Our target was ubiquitin-like protein 5, a small eukaryotic protein. The site on it was a short helical stretch and the loops around it, a surface that mixed charged and aromatic side chains.

Here was the target sequence: MPLTSPQASRMIEVVCNDRLGKKVRVKCNTEDTIGDLKKLIAAQTGTRWDKIVLKKWYTIFKDHVSLGDYEIHDGMNLELYYQ

And here was the starting design, a helical minibinder of 88 residues: SGEEAARSKRRRRVFMGVIRERLDKLQRLKREAREAGGEERARLEMDIRNLIRELRMKLREFSKRPLDEEDRRQLREAEERLARLIAQ

Here is the predicted structure of the unmutated complex.
Amino acid sequence: MPLTSPQASRMIEVVCNDRLGKKVRVKCNTEDTIGDLKKLIAAQTGTRWDKIVLKKWYTIFKDHVSLGDYEIHDGMNLELYYQ
Amino acid sequence: SGEEAARSKRRRRVFMGVIRERLDKLQRLKREAREAGGEERARLEMDIRNLIRELRMKLREFSKRPLDEEDRRQLREAEERLARLIAQ
């Protein structure tokens, strides 16, 4: 039962697109926070997590909110910026 | 279940928070556009139009959820604020 929990916890892949057109694909969990996702991105890119801003259209995602609570779904494209 | 209801309420709260942030942004863009001219103003006016479109879509999406009384009050407040910002 703990391998799949369709209502609470699920593994997803998000696609983070930077301004140079480079894609960073990150496997993560819907219970991860945006901050957790930034740390995963930082590990893959060799950057500092606290310099990362994640956006979708006009929404700037806050570090302490979970991916699931923002309703970020598998395969969703996020905009990746460095500050 | 109680867990599902709490999660649903939390997600509705996050969703309305996003709407409020976008209303704050719209207010700032409208203020900036009034002070700008030329190409800067044209760029700001395009951003304003796009943000209004997003806000209308998000408000419609929120209205389709199973809302409690507090949610309906927040929706009405957000709709009224958007209408005021569009009108000014």
């Amino acid at each position: 039962m703990p391998l799949t929990s369709p209502q609470a916890s699920r593994m997803i892949e998000v696609v983070c697109n930077d301004r140079l057109g480079k894609k960073v694909r990150v496997k993560c969990n819907t219970e991860d926070t945006i901050g957790d996702l930034k740390k995963l991105i930082a590990a893959q890119t060799g950057t500092r997590w606290d310099k990362i801003v994640l956006k979708k259209w006009y929404t700037i995602f806050k570090d302490h909110v979970s991916l699931g609570d923002y309703e970020i779904h598998d395969g969703m494209n996020l905009e990746l910026y460095y500050q | 279940s109680g867990e599902e209801a709490a999660r649903s309420k939390r997600r509705r709260r996050v969703f309305m928070g996003v709407i409020r942030e976008r209303l704050d942004k719209l207010q700032r863009l409208k203020r900036e556009a009034r002070e700008a001219g030329g190409e800067e103003r044209a760029r700001l006016e395009m951003d304003i139009r796009n943000l209004i479109r997003e806000l209308r879509m998000k408000l419609r999406e929120f209205s389709k959820r199973p809302l409690d009384e507090e949610d309906r009050r927040q929706l009405r407040e957000a709709e009224e604020r958007l209408a005021r910002l569009i009108a000014q």

Every structure and binding effect I describe was computed, and none was measured.

At the start, the binder's first helix lay across the target's G68, D69 and Y70 and reached its K62. The second helix met the target's W57 and Y58, and the following loop approached the target's E71. Each candidate was made from the best design so far, which I call the reference, and compared with it.

We begin with V18R and E54I. Versus the reference, this variant was predicted to be a far weaker binder. The binder's V18, in the first helix, had rested against the target's T59 and Y70, and E54, in the second, against the target's W57. Afterwards the binder could not be placed reliably. A long, charged arginine may have fitted poorly in valine's space, though either edit could have been responsible.

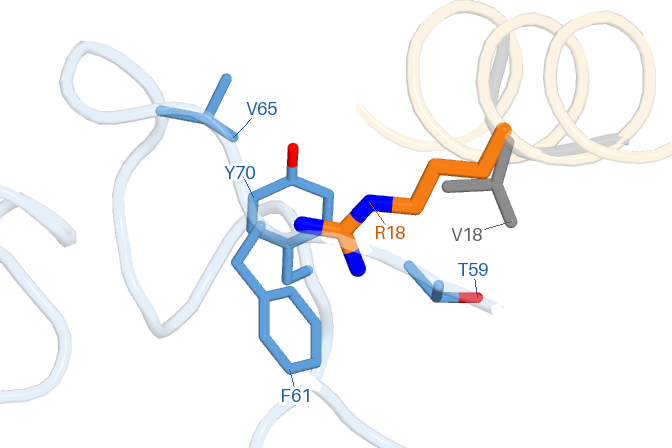
V18R is overlaid on the reference pose near target T59, F61, V65 and Y70, with the old side chain gray, the new one orange and target residues blue. Throughout, dashed lines are the polar contacts of just the one model drawn; the description keeps to bonds found in a majority of the models.

Next came E21D, in the first helix. Carrying it, the binder was expected to attach more firmly, and this candidate became the reference. Both acids formed a salt bridge with the target's K62, while elsewhere the binder's E4 lost its contact with the target's Q7. Aspartate is one carbon shorter, so perhaps it held the same charge pair with less flexibility to give up.

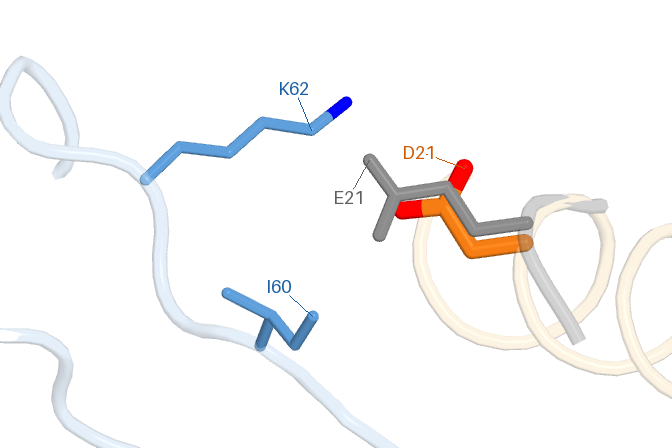
E21D is shown beside target I60 and K62.

Then we had R11M with L51P. Per the model, the pair severely impaired recognition of the target. The binder's R11 had lain against the target's G68 and D69, hydrogen bonding to the backbone of the former and forming a salt bridge with the latter. Its L51 had touched the target's Y58. No dependable arrangement emerged for the variant. Methionine lacks arginine's charge, and proline could have disrupted the second helix, so both were plausible causes.

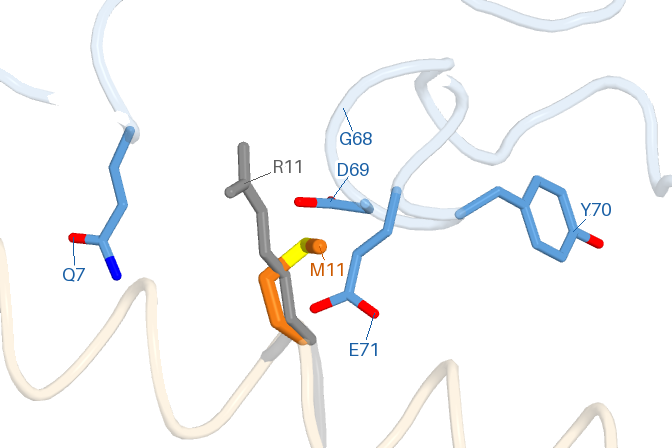
R11M is overlaid on the reference pose with target Q7, G68, D69, Y70 and E71.

F15I and E54R were evaluated together, and this binder was computed to bind far more weakly than the reference. In the first helix, F15 had only grazed the target's E71, and isoleucine grazed both D69 and E71. Binder position 54 still leaned on the target's W57, and the binder's E61 was no longer near the like charge of the target's E71. These contacts did not explain so large a loss.

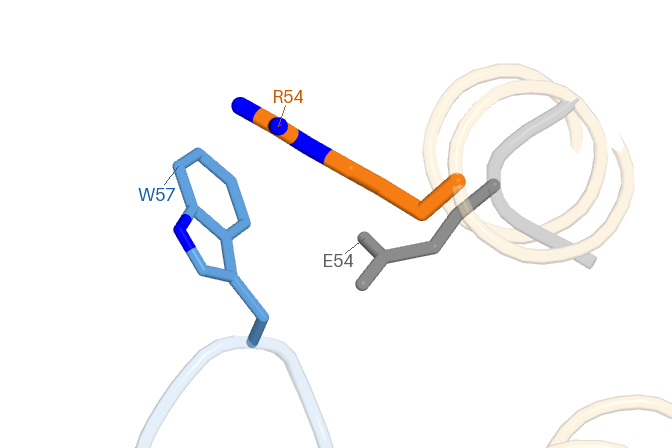
E54R is shown next to target W57.

Now consider R10F and R11Q, neighbours in the first helix. Following these edits, the modelled complex showed greatly impaired binding, and its geometry became uncertain. Both arginines had formed salt bridges with the target's D69, and neither replacement was charged. I would infer that this acidic patch needed a positive partner, although the pair did not tell us which arginine mattered more.

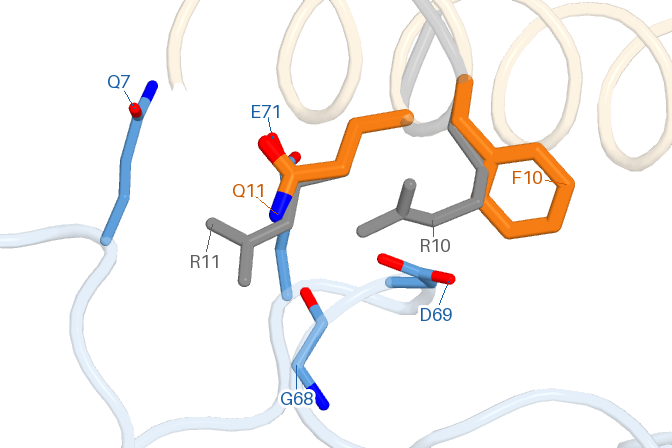
R10F and R11Q are overlaid on the reference pose with target Q7, G68, D69 and E71.

For the V14P variant, the interface was predicted to bind far worse. The binder's V14 had nestled among the target's V65, D69 and Y70, and with proline there was no trustworthy placement. Proline cannot donate the backbone hydrogen bond a helix relies on, so it probably distorted the first helix right where it met the target.

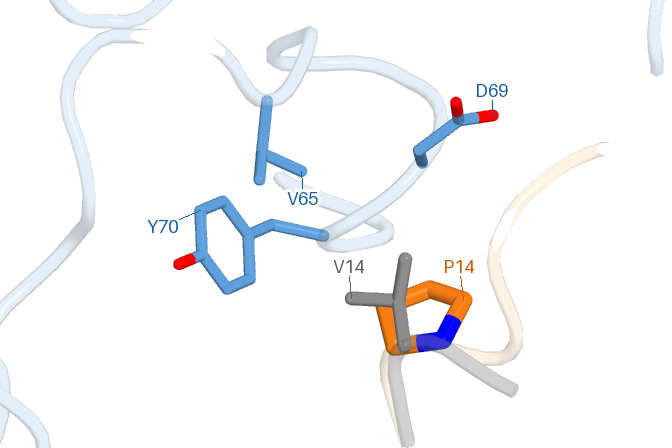
V14P is overlaid on the reference pose among target V65, D69 and Y70.

Another candidate combined E4L and V18Y. Versus the reference, it was modelled as much the weaker binder, with no clear way of sitting on the target. The binder's E4 no longer had a stable contact, whereas V18 had fitted against the target's T59 and Y70. Crowding by the bulky tyrosine seemed the likelier cause, but that edit was never tried alone.

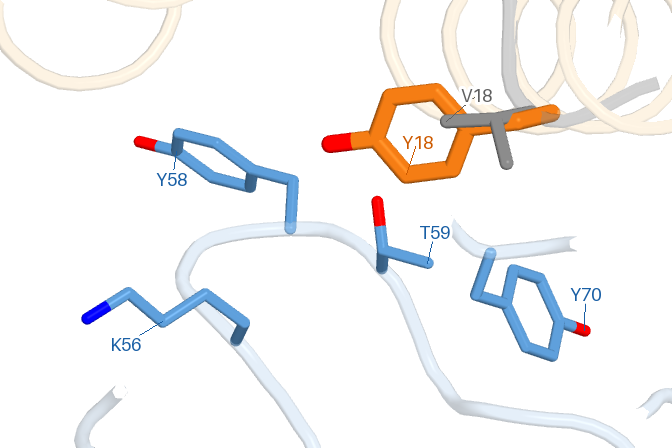
V18Y is overlaid on the reference pose with target K56, Y58, T59 and Y70.

Carrying R7S and R65K, the binder was expected to attach far less firmly. R7, early in the first helix, had just brushed the target's Q7, and serine made no lasting contact. In the loop, K65 kept the salt bridge to the target's E71. Elsewhere, the binder's R11 lost its hydrogen bond to the backbone of the target's G68. The helix may have shifted, but these modest changes did not fully account for the drop.

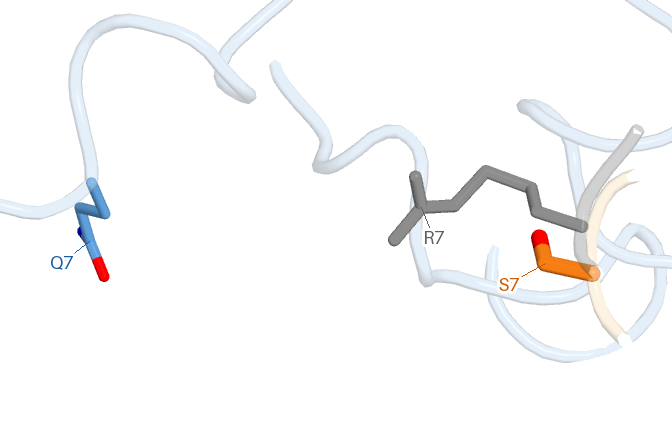
R7S is shown near target Q7.

What about D71E, in the binder's third helix? Per the model, it left recognition of the target essentially intact. Neither acid kept up a contact with the target, so the extra carbon presumably had little to act on. The edit was not carried forward.

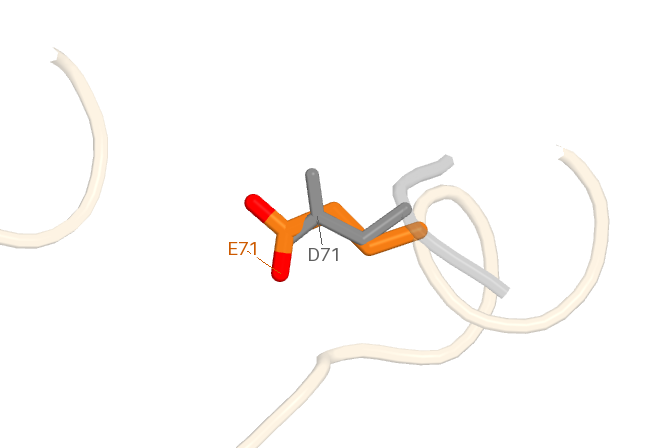
The binder's D71E is shown, with no target residue close enough to draw.

K64G was evaluated at the end of the second helix, and this binder was computed to bind about as strongly as the reference. Neither lysine nor glycine engaged the target steadily, which may explain why a whole side chain could go. The reference stayed as it was.

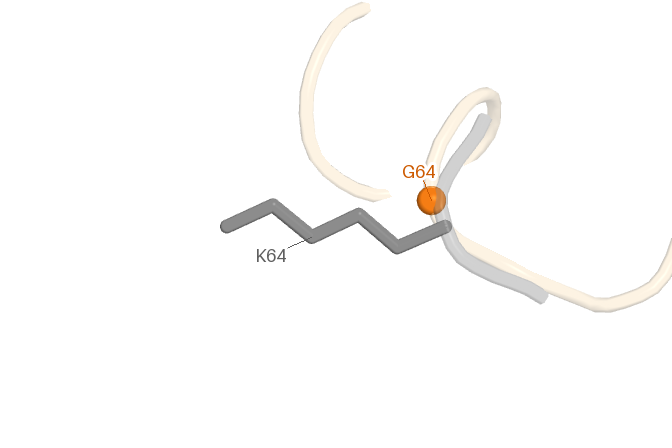
K64G is shown, with no target residue within drawing range.

Following R10H and R22Y, both in the first helix, the modelled complex showed impaired binding. H10 still touched the target's D69, but a hydrogen bond replaced the salt bridge. Y22 still lay against the target's Y58, but without arginine's hydrogen bond to the target's T59. The binder's V18 also lost contact with that threonine, and its D21 lost the bridge to the target's K62. Several small losses probably added up, and neither edit could be singled out.

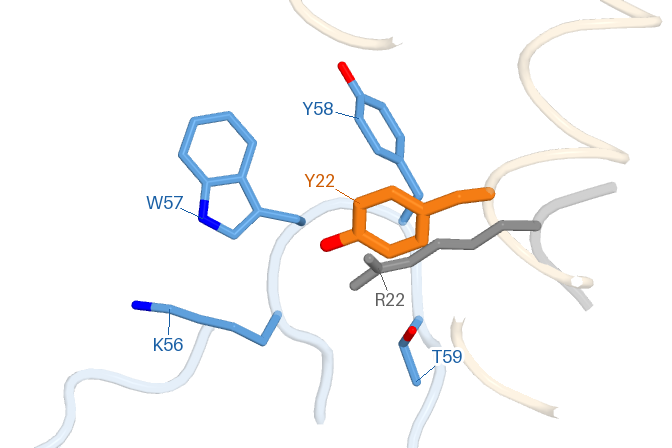
R22Y is shown with target K56, W57, Y58 and T59.

For the variant with R10K and R65E, the interface was predicted to bind far worse, and the binder's position could not be established. The two arginines had paired with the target's D69 and E71, respectively. Lysine preserved one positive charge, but glutamate reversed the other. Repulsion from the target's E71 was a reasonable suspicion, though the lysine might also have contributed.

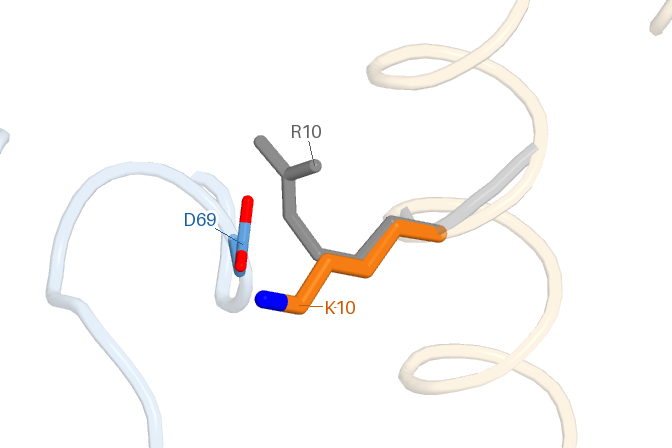
R10K is overlaid on the reference pose beside target D69.

We turn to R53M, in the second helix. Versus the reference, this variant was predicted to be about an equally good binder, and it was not kept. Neither side chain had a consistent partner on the target, suggesting that this particular positive charge was dispensable.

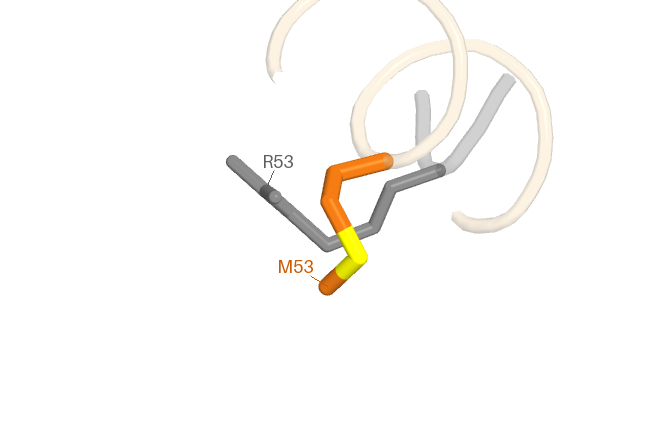
R53M is shown, with no target residue near enough to include.

Carrying R20Q and R22L, both in the first helix, the binder was expected to attach far more firmly, and this candidate became the reference. Position 20 had no steady contact before or after. L22 stayed against the target's Y58, giving up arginine's hydrogen bond to the target's T59. Meanwhile, the binder's second helix gained hydrogen bonds to that same tyrosine, from D47 and, through the tyrosine's backbone, from E54. The compact, nonpolar leucine may have let the ring settle between the helices, but the credit belonged to the pair.

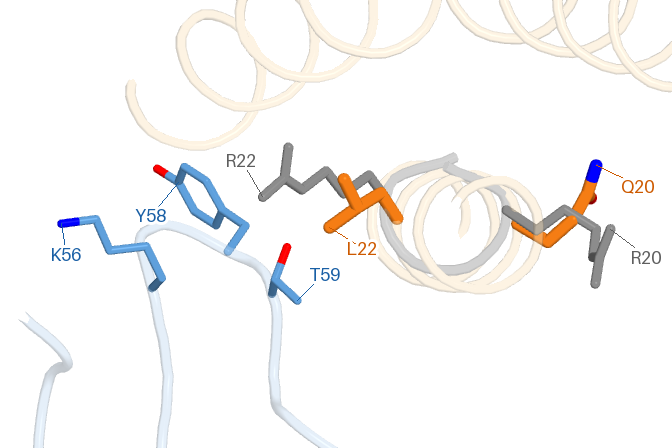
R22L and R20Q are shown with target K56, Y58 and T59.

Then came R65M, in the loop. Per the model, it severely impaired recognition of the target. The arginine's salt bridge to the target's E71 disappeared, and methionine found no lasting contact in its place. Because this edit stood alone, and methionine is long but neutral, it was good evidence that the charge pair mattered.

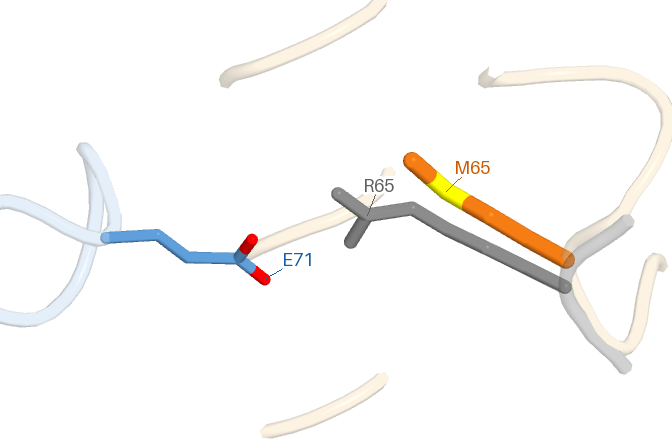
R65M is shown beside target E71.

V14I was evaluated next, and this binder was computed to bind about as strongly as the reference. Isoleucine met the target's V65, D69 and Y70 just as valine had. The spot apparently accepted a slightly larger side chain with similar branching, without rewarding it, so valine stayed.

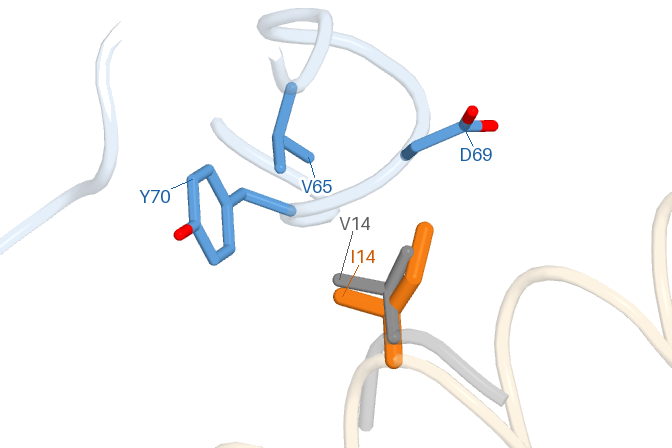
V14I is shown among target V65, D69 and Y70.

Following R11K and K25F, both in the first helix, the modelled complex showed roughly unchanged binding. K11 touched the target's D69 and E71, but lacked arginine's salt bridge and backbone hydrogen bond. F25 rested on the target's Y58 as lysine had, and the binder's E54 regained contact with the target's W57. Either a positive charge at position 11 sufficed, or gains near the aromatic residues offset a loss. Neither edit was kept.

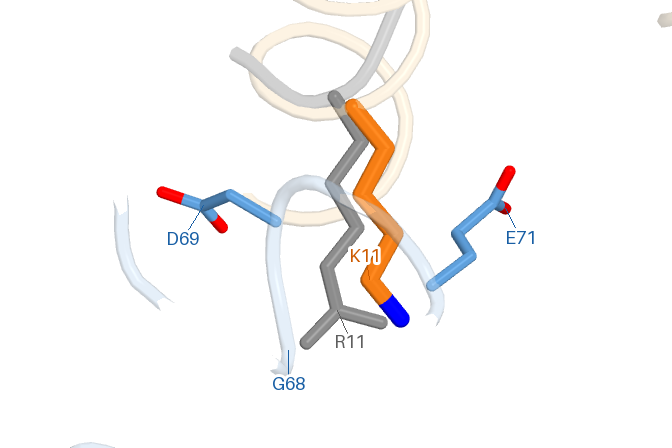
R11K is shown with target G68, D69 and E71.

For the variant with R11M and V14L, the interface was predicted to bind far worse, and no reliable bound arrangement appeared. Methionine could not reproduce arginine's polar bonds to the target's G68 and D69. Leucine branches farther from the backbone than valine or isoleucine, and may have fitted poorly against the target's V65 and Y70. The two effects could not be separated.

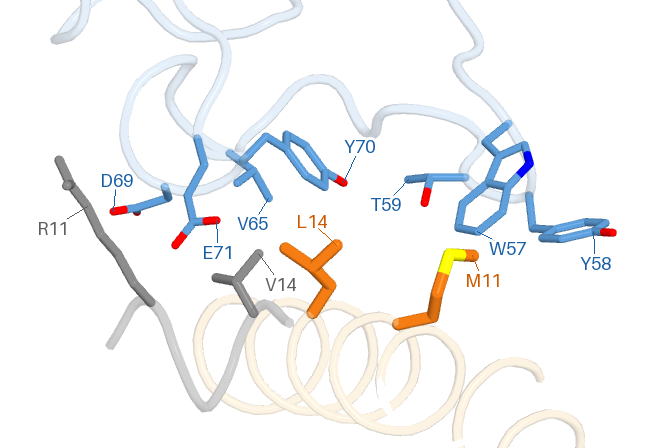
V14L and R11M are shown with target W57, Y58, T59, V65, D69, Y70 and E71.

The best design overall therefore carried R20Q, E21D and R22L. It was predicted to bind far better than the start, with a confidently modelled interface.

Its sequence was: SGEEAARSKRRRRVFMGVIQDLLDKLQRLKREAREAGGEERARLEMDIRNLIRELRMKLREFSKRPLDEEDRRQLREAEERLARLIAQ

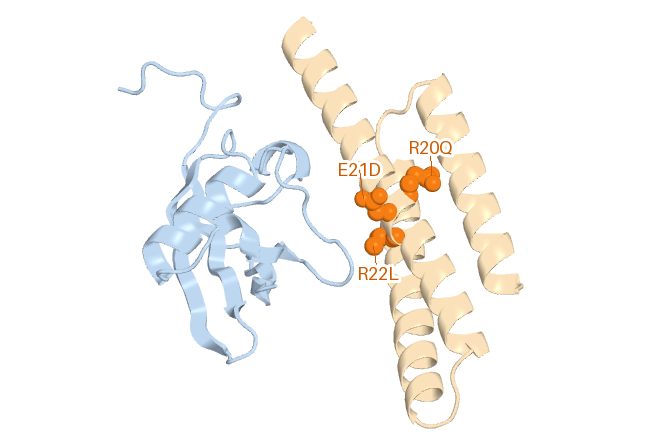
The whole final complex is shown with the target pale blue, the binder pale orange and the side chains that differ from the start as orange spheres.

So what did this target want? The predictions favored positive side chains facing its acids: the binder's R10 and R11 at the target's D69, and R65 at the target's E71. Arginine was the safest choice, with lysine tolerated only at position 11, and there alongside another edit. They also favored compact nonpolar residues against the target's Y70, namely valine or isoleucine at binder position 14 and valine at 18, and the shorter acid, D21, opposite the target's K62.

Around the target's Y58, the favored arrangement had the binder's L22, introduced together with Q20, joining K25, N50 and L51 against the tyrosine, while D47 and E54 supplied hydrogen bonds. The predictions argued most directly against proline at binder position 14 and against removing the charge at 65. From paired edits, they also cautioned against proline at 51, large residues at 18, neutral residues at 10 or 11, and replacing E54.